Side-chain swaps in a nanobody against a Coregonus TLDc domain

The starting design is a nanobody modelled with all three of its CDR loops against a TLDc domain-containing protein from Coregonus. Every structure and binding effect described here is predicted by computation, not measured.

Target sequence: MGGMDCSTSTLTVIRDNYGQVFGAFCPTTLRISLSYYGTGHTFLFSFSPQLQVYEWKFSNSFFVKGSPDYLAFGGGGGLFGLWLDDGLIHGRSQRCDTFDNDVLSSSDDFLINDLEVWAIS

Starting nanobody, numbered sequentially along its chain: QVQLVESGGGLVQPGGSLRLSCAASGFTISDYGMYWVRQAPGKGPEWLSHMLKGSGTTKYTDSVKGRFTISRDNAKNTLYLQMNSLKPDDTAVYYCVAGTWLSLGVRYWGQGTQVTVSS

Backbone model:
């Protein structure tokens, strides 16, 4: 079971190899799924260079996707707002339709130095 | 006890080849995303190659594509990196890394093996 209770909101916080801090909030647990899930209360955030919050732009419903090969937040057009690989070692961030976000890290590709996942009920 | 032990590093001339091994114990490598990462002196870590847990698809950073090959032997619970056409810029400590997002951030790192490419 994806390691979380089914009614729990999840806050994912990353510090990458550039020292940048960013992440995602989703109103559900993180789990394996064949399709996107979550709600429009999902958002991305970055503290770099200053606090920015990227909320739903009502463009699509591509909030969270969990596959055996990756965990992603936000989508559209083959791009992901925040993409984390299967081992939480490598990540990507690109502007996606869901959140119209800036790239969250200093680069599209980053390594994950520290990662925290907080369950919020 | 979970452990990743790299071996096969050493001194090699430019243009040479090495095969790195990463022996895993305490877990089954096919259940994890498996990676090679290197760190040159005075530089940050550089992701090189990744074998995805689910599909087994292999990925490489541009600087090693065509020269390096990641592979695994599930029966021996061992990951490999075949490195060909080595350049002085490949000099670094090479690390084997294992992880899965289902364990919510638990990641295992080896101690690394030194590769030095020099005349």
């Amino acid at each position: 079971m994806g390691g979380m209770d089914c009614s729990t909101s999840t806050l994912t916080v990353i510090r990458d190899n550039y020292g940048q801090v960013f992440g995602a909030f989703c109103p559900t647990t993180l789990r394996i799924s064949l399709s996107y899930y979550g709600t429009g209360h999902t958002f991305l955030f970055s503290f770099s260079p200053q606090l920015q919050v990227y909320e739903w732009k009502f463009s699509n419903s591509f909030f969270v996707k969990g596959s055996p090969d990756y965990l992603a937040f936000g989508g559209g057009g083959g791009l992901f707002g925040l993409w984390l690989d299967d081992g939480l070692i490598h990540g990507r961030s690109q502007r996606c339709d869901t959140f119209d976000n800036d790239v969250l890290s200093s680069s599209d590709d980053f390594l994950i130095n520290d990662l925290e996942v907080w369950a919020i009920s | 006890q979970v452990q990743l032990v790299e071996s096969g590093g050493g001194l090699v001339q430019p243009g040479g080849s090495l095969r790195l091994s990463c022996a895993a114990s305490g877990f089954t490598i096919s259940d994890y995303g498996m990676y090679w990462v290197r760190q040159a002196p005075g530089k940050g870590p550089e992701w090189l190659s990744h074998m995805l847990k689910g599909s087994g698809t292999t990925k490489y950073t541009d600087s090693v594509k065509g020269r390096f090959t990641i592979s695994r032997d599930n029966a021996k619970n061992t990951l490999y990196l075949q490195m060909n056409s080595l350049k002085p810029d490949d000099t670094a400590v090479y690390y084997c890394v294992a992880g899965t997002w289902l364990s919510l951030g638990v990641r295992y790192w080896g101690q690394g093996t030194q590769v030095t490419v020099s005349s």

The nanobody sits mainly on the target's Asp85 to Ile89 stretch and the loop around Asp69. From CDR1, Tyr35 hydrogen-bonds to the target's Asp85 and Asp86. CDR2 meets the target's Asp69, Asp85 and Asp86. In CDR3, Trp101 nestles among target residues including Leu30, Ile32, Leu71 and Leu88, while Arg107 reaches the target backbone. Each mutant is built on, and compared with, the best design so far, called the reference.

If the binder is given Y35F, it will likely bind the target worse. Tyr35 hydrogen-bonds to the target's Asp85, Asp86 and Gly87 backbone, and leans on Ile89. Phenylalanine keeps the ring but lacks the hydroxyl, a plausible cause of the loss, although the mutant's placement is too uncertain to confirm it.

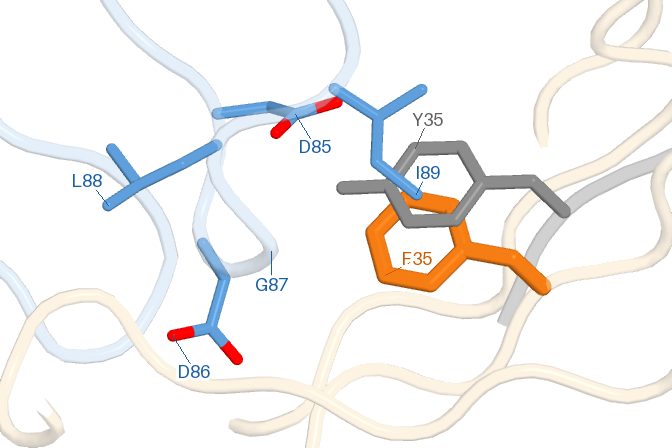
Y35F near the target's Asp85 to Ile89, with the old side chain gray, the new one orange and target residues blue. Each close-up shows one of several predicted models, with close polar atoms joined by dashes; a bond that most other predictions lack is treated as absent in the text.

With G99Y, the modelled binder holds the target far less firmly. Gly99 in CDR3 only grazes the target's Asp86 and Gly87. No reliable binding geometry emerges for the mutant, but there may simply be no room for a ring.

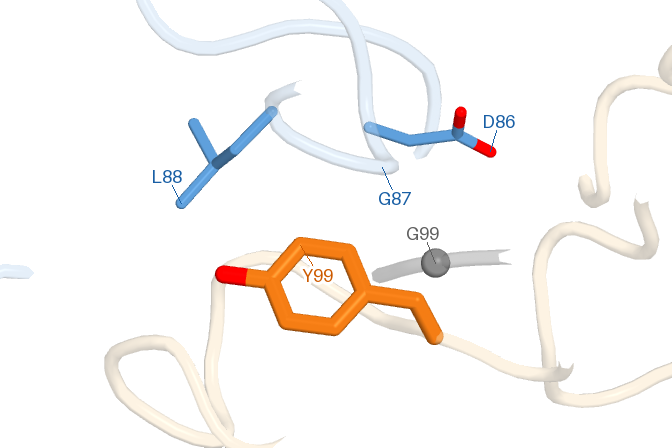
G99Y beside the target's Asp86, Gly87 and Leu88.

The predicted interaction of the Y35R mutant loses strength against the reference. Arginine might seem a natural partner for the target's Asp85 and Asp86, yet it gives up the flat ring that rests on Gly87 and Ile89. Its own contacts cannot be established.

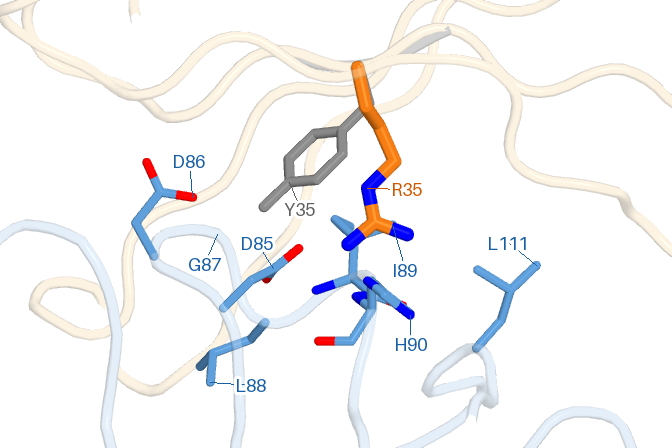
Y35R, laid onto the earlier design's pose, near the target's Asp85 to His90 and Leu111.

If R107F is tested, it should come out far behind the reference. Arg107 hydrogen-bonds to the target backbone at Leu88, Ile112 and Asn113, and lies against Ile89. A phenyl ring cannot donate such bonds, which may be why the mutant finds no convincing placement.

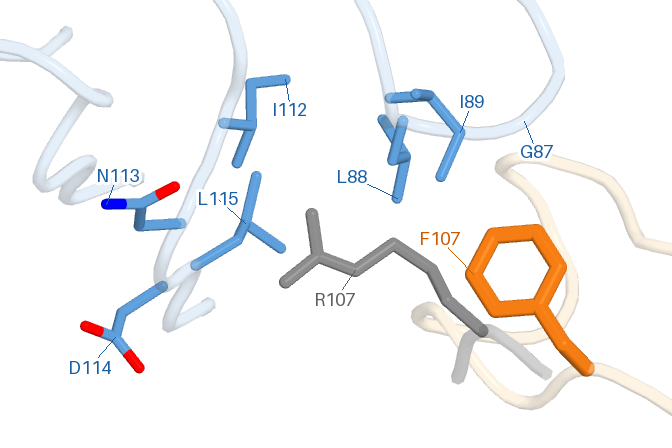
R107F near the target's Gly87 to Ile89 and Ile112 to Leu115.

With G54L, the binder is expected to bind more tightly. Gly54 in CDR2 offers only a backbone hydrogen bond to the target's Asp69. Leucine keeps it and also settles against the target's Pro68, probably helping by covering that nonpolar ring. Elsewhere, the binder's Tyr35 gains contact with the target's His90 and framework Trp47 with Ile89, while Arg107 loses its bond to Asn113. This mutant becomes the reference.

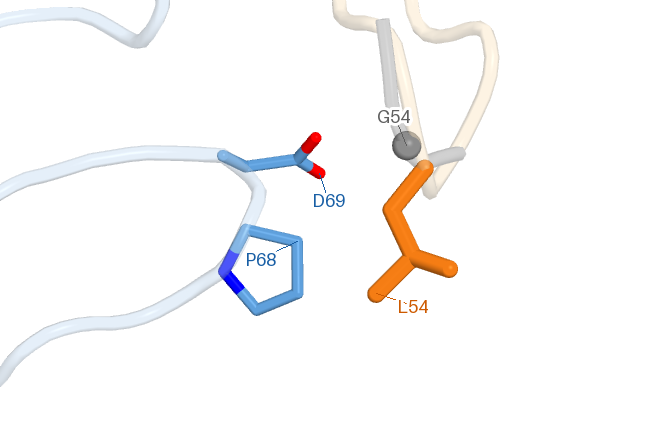
G54L beside the target's Pro68 and Asp69.

Versus the new reference, the T100G mutant is probably a much weaker binder. Thr100 merely brushes the target's Asp86, Gly87 and Leu88, so its contacts do not explain the drop, and the mutant's position is unresolved. Glycine may loosen CDR3 right beside the binder's Trp101.

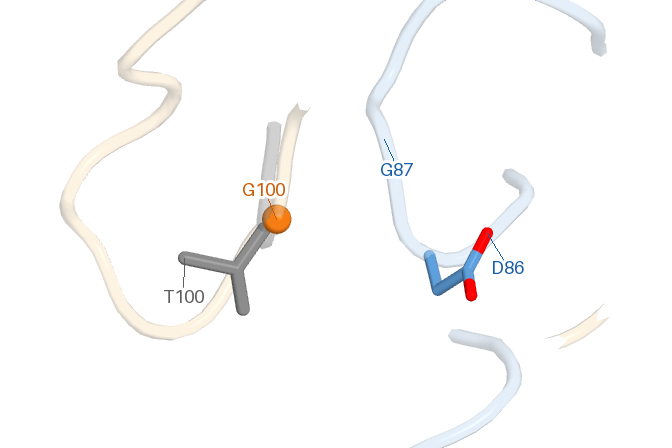
T100G near the target's Asp86 and Gly87.

Given W101K, the binder will likely bind the target far worse. Trp101 touches the target's Leu30, Arg31, Ile32, Gly66, Tyr70, Leu71, Asp86 and Leu88, and hydrogen-bonds to the backbone of Ser67, Tyr70 and Asp86. Lysine makes no lasting contact, suggesting that this largely nonpolar pocket needs a broad ring. The interface also rearranges: the binder's Tyr35, His50 and Lys53 lose hydrogen bonds to the target's Asp86, though Lys53 gains a salt bridge there.

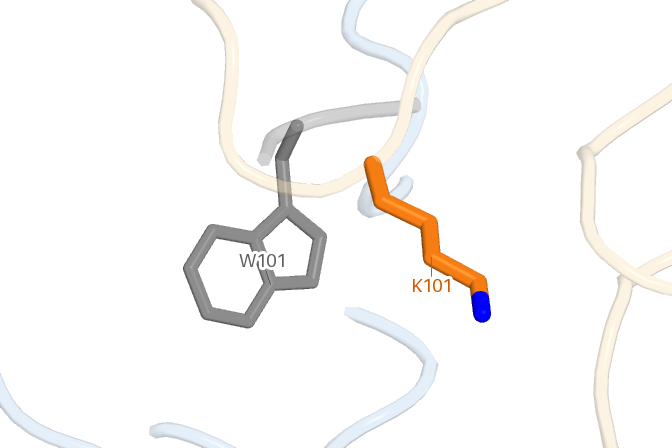
W101K, with the old binder laid onto the new pose and no target residue close enough to draw.

With Y35F, now on the G54L background, the binder is predicted to hold the target less firmly. Phe35 still rests on the target's Asp85, Gly87 and Ile89, but loses the hydrogen bonds to Asp85, Asp86 and Gly87 and the contact with His90. Since only the hydroxyl is removed, that group appears to matter in its own right.

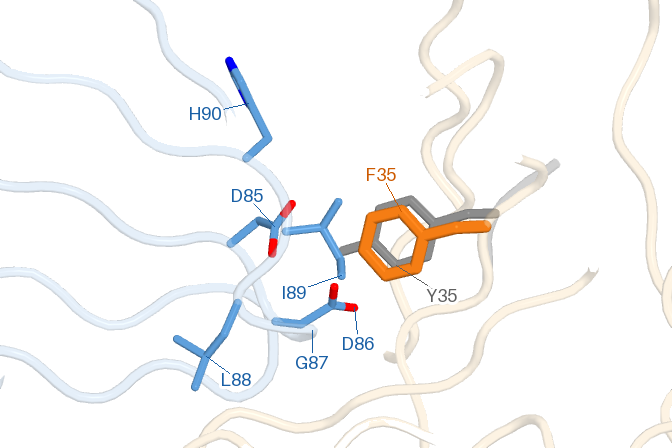
Y35F against the target's Asp85 to His90.

The computed interaction of the G33T mutant loses much strength against the reference. Gly33 in CDR1 just skims the target's Asp86. The mutant cannot be placed with confidence, but a branched side chain could crowd that aspartate or distort the binder's loop.

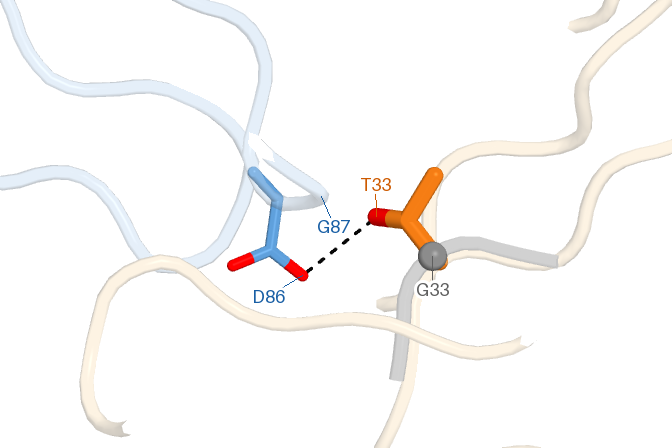
G33T near the target's Asp86 and Gly87.

If G99I is tested, it should fall far behind the reference. Isoleucine, like tyrosine, adds bulk where Gly99 passes the target's Asp86 and Gly87, and again no dependable arrangement results. Slight contact evidently need not mean spare room.

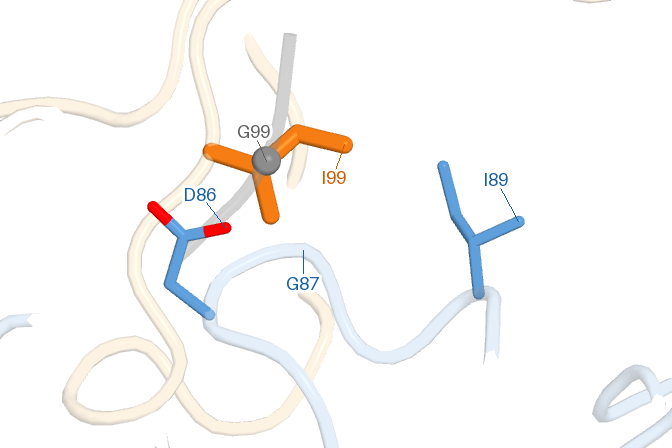
G99I near the target's Asp86, Gly87 and Ile89.

With H50D, the binder is expected to bind less tightly. His50 in CDR2 lies against the target's Asp85 and hydrogen-bonds to Asp86. Aspartate loses both contacts and puts a negative charge close to Asp85, so repulsion is a likely cause. The binder's Gly33 and Lys53 form new links to the target's Asp86, but its Tyr35 and Trp47 lose some packing.

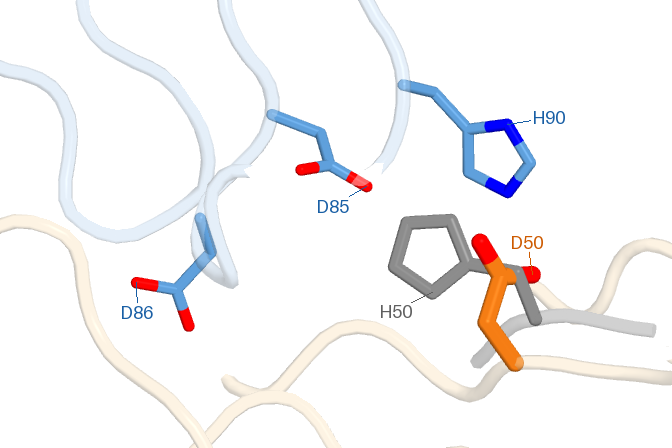
H50D near the target's Asp85, Asp86 and His90.

Versus the reference, the G99D mutant is probably a far weaker binder. Its placement is unclear, and its charge may sit badly near the target's Asp86. Yet aromatic, aliphatic and acidic replacements for Gly99 all fare poorly, so limited space or a need for glycine's backbone freedom is the simpler inference.

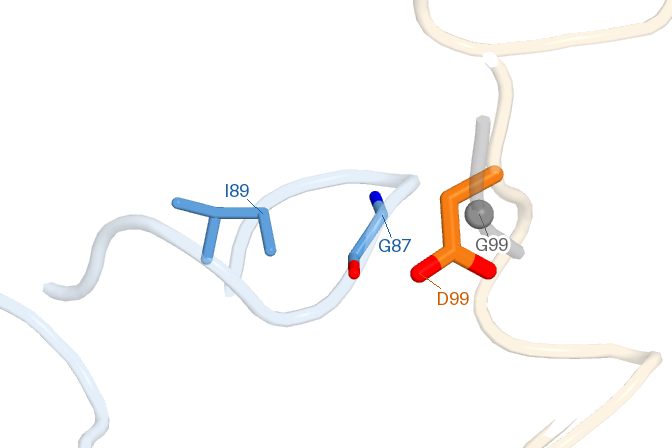
G99D near the target's Gly87 and Ile89.

If the binder is given G33P, it will likely bind much worse. Proline adds bulk and restricts the backbone where Gly33 approaches the target's Asp86. As with threonine, there is no trustworthy model of the complex, but both results suggest that this position needs to stay small or flexible.

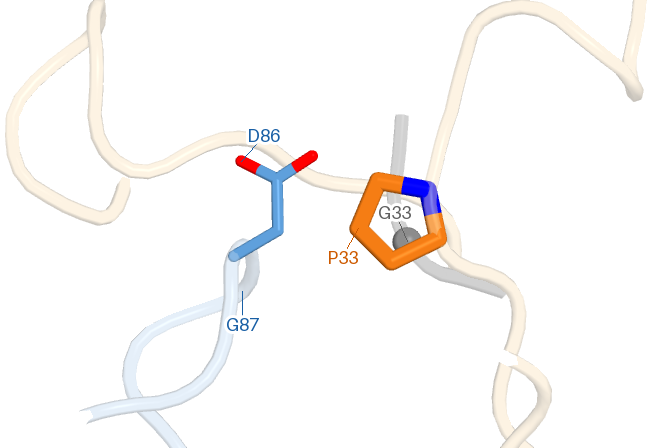
G33P near the target's Asp86 and Gly87.

With Y35K, the modelled binder holds the target much less firmly. Lysine could complement the target's Asp85 and Asp86, but it lacks the ring that Tyr35 spreads over Gly87, Ile89 and His90. Its contacts remain undetermined, and charge alone seems a poor substitute.

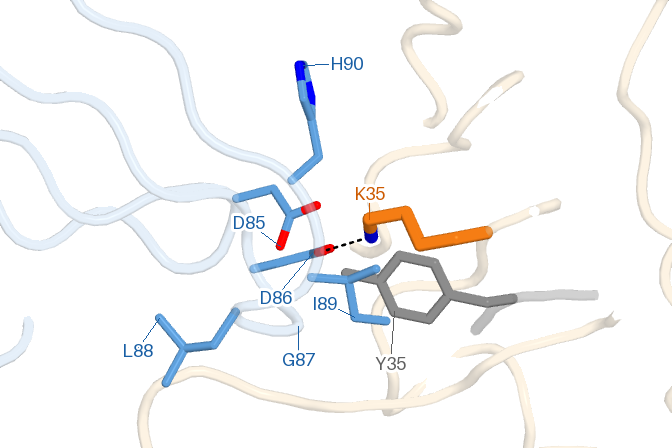
Y35K near the target's Asp85 to His90.

The predicted interaction of the K53F mutant keeps about the strength of the reference. Both lysine and phenylalanine touch the target's Pro68 and Asp86 and retain a backbone hydrogen bond to Asp86. The swap costs a bond to the target's Pro68 backbone and the backbone bonds from binder positions 53 to 55 to Asp69, while the binder's Arg107 regains its bond to Asn113. Lysine's charge appears dispensable, but with no clear gain the swap is not kept.

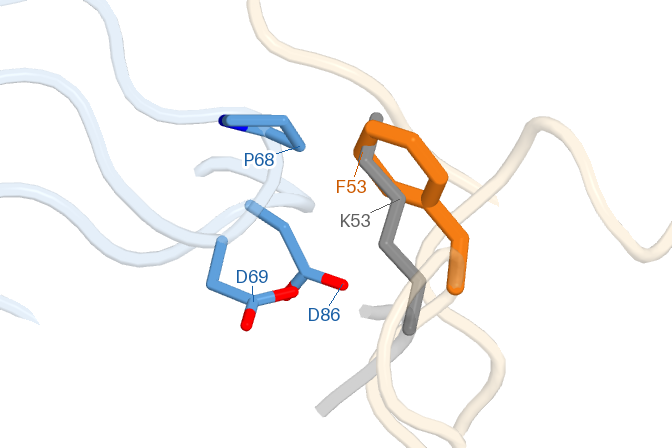
K53F beside the target's Pro68, Asp69 and Asp86.

If Y35W is tested, it should come out behind the reference. Tryptophan touches the target's Asp86, Gly87 and Ile89, but loses tyrosine's hydrogen bonds and its contacts with Asp85 and His90. The binder's Thr100 gains a backbone bond to Asp86, while its Trp47 leaves the target's Leu111. A larger ring apparently cannot replace a well-placed hydroxyl.

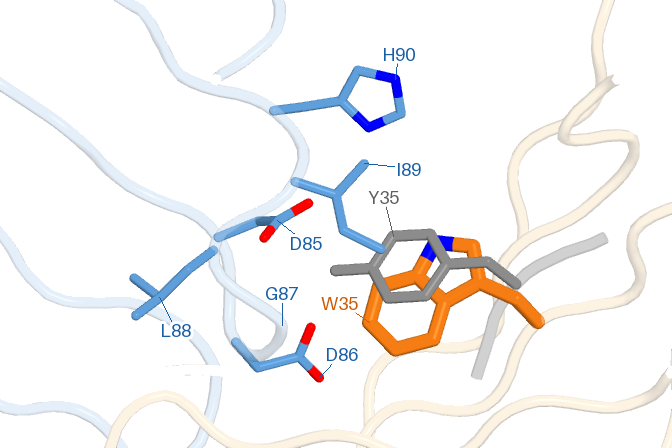
Y35W against the target's Asp85 to His90.

With S55A, the binder is expected to bind less tightly. Ser55 in CDR2 hydrogen-bonds to the target's Asp69 through both backbone and side chain. Alanine keeps only the backbone bond, which points to the hydroxyl as a useful partner for that carboxylate.

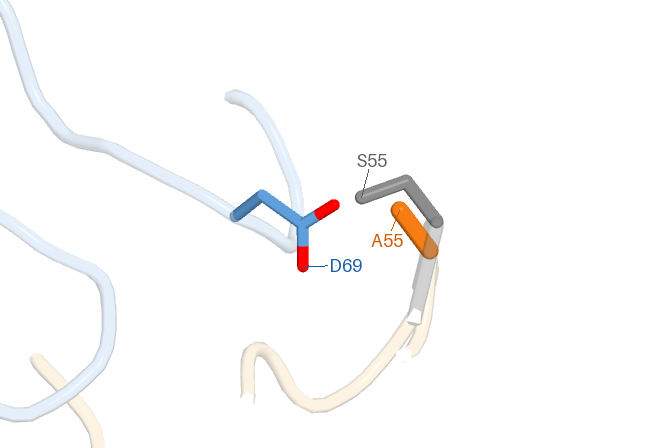
S55A beside the target's Asp69.

Versus the reference, the L52M mutant is probably a far stronger binder. Leu52 in CDR2 rests against the target's Asp69. Methionine keeps that contact and also reaches the target's Trp83. Its longer, unbranched chain and polarizable sulfur suit an aromatic surface, which plausibly explains the gain. This mutant, carrying both G54L and L52M, becomes the reference.

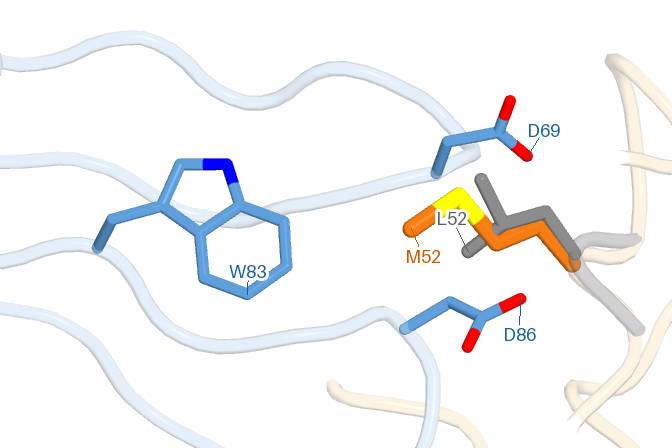
L52M near the target's Asp69, Trp83 and Asp86.

Given Y35R on this background, the binder will likely bind the target far worse. Arginine forms salt bridges with the target's Asp85 and Asp86 and still touches Ile89, but loses tyrosine's contacts with Gly87 and His90. The binder's Thr100 gains a backbone bond to Asp86, and its Lys53 loses the bond to Pro68. Salt bridges carry a cost in displaced water, and here they seem unable to repay the loss of the ring and its hydroxyl.

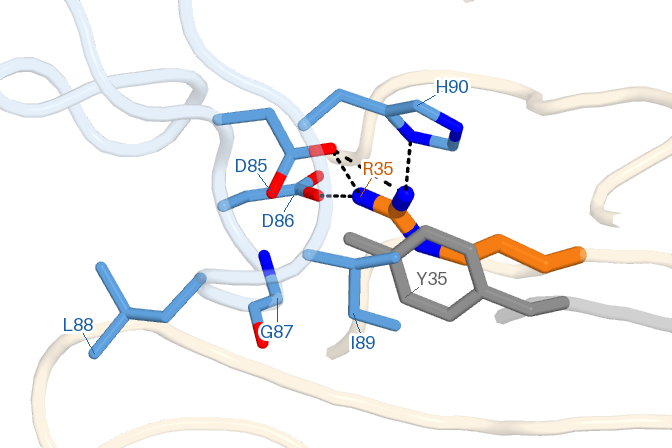
Y35R against the target's Asp85 to His90.

The best design overall carries G54L and L52M. It is predicted to bind far better than the start, with moderate confidence in the modelled interface.

Final sequence: QVQLVESGGGLVQPGGSLRLSCAASGFTISDYGMYWVRQAPGKGPEWLSHMMKLSGTTKYTDSVKGRFTISRDNAKNTLYLQMNSLKPDDTAVYYCVAGTWLSLGVRYWGQGTQVTVSS

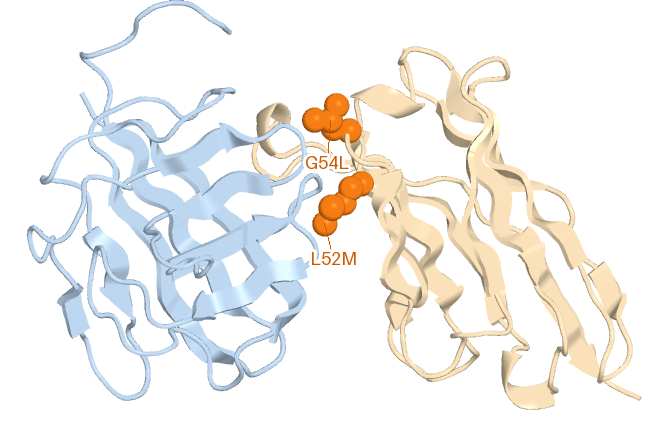
The whole final complex, with the target pale blue, the binder pale orange and side chains that differ from the start as orange spheres.

Against this target, the predictions favor tryptophan at binder position 101 to fill the pocket around the target's Leu30, Ile32, Leu71 and Leu88, and arginine at 107 to bond with its Leu88 backbone. The target's aspartates appear best served by precisely placed hydrogen bonds, from the binder's Tyr35 and His50 to the Asp85 and Asp86 pair, and from its Ser55 to Asp69. The predicted gains come from nonpolar side chains in CDR2: methionine at 52 reaching the target's Trp83, and leucine at 54 covering its Pro68. Binder position 53 accepts lysine or phenylalanine.

The predictions argue against replacing the binder's Tyr35, even with another aromatic ring or a positive charge, and against an acid at position 50 beside the target's Asp85. They also favor keeping the binder's Gly33, Gly99 and Thr100, which make little contact but may preserve the loop shapes and clearance that the interface needs.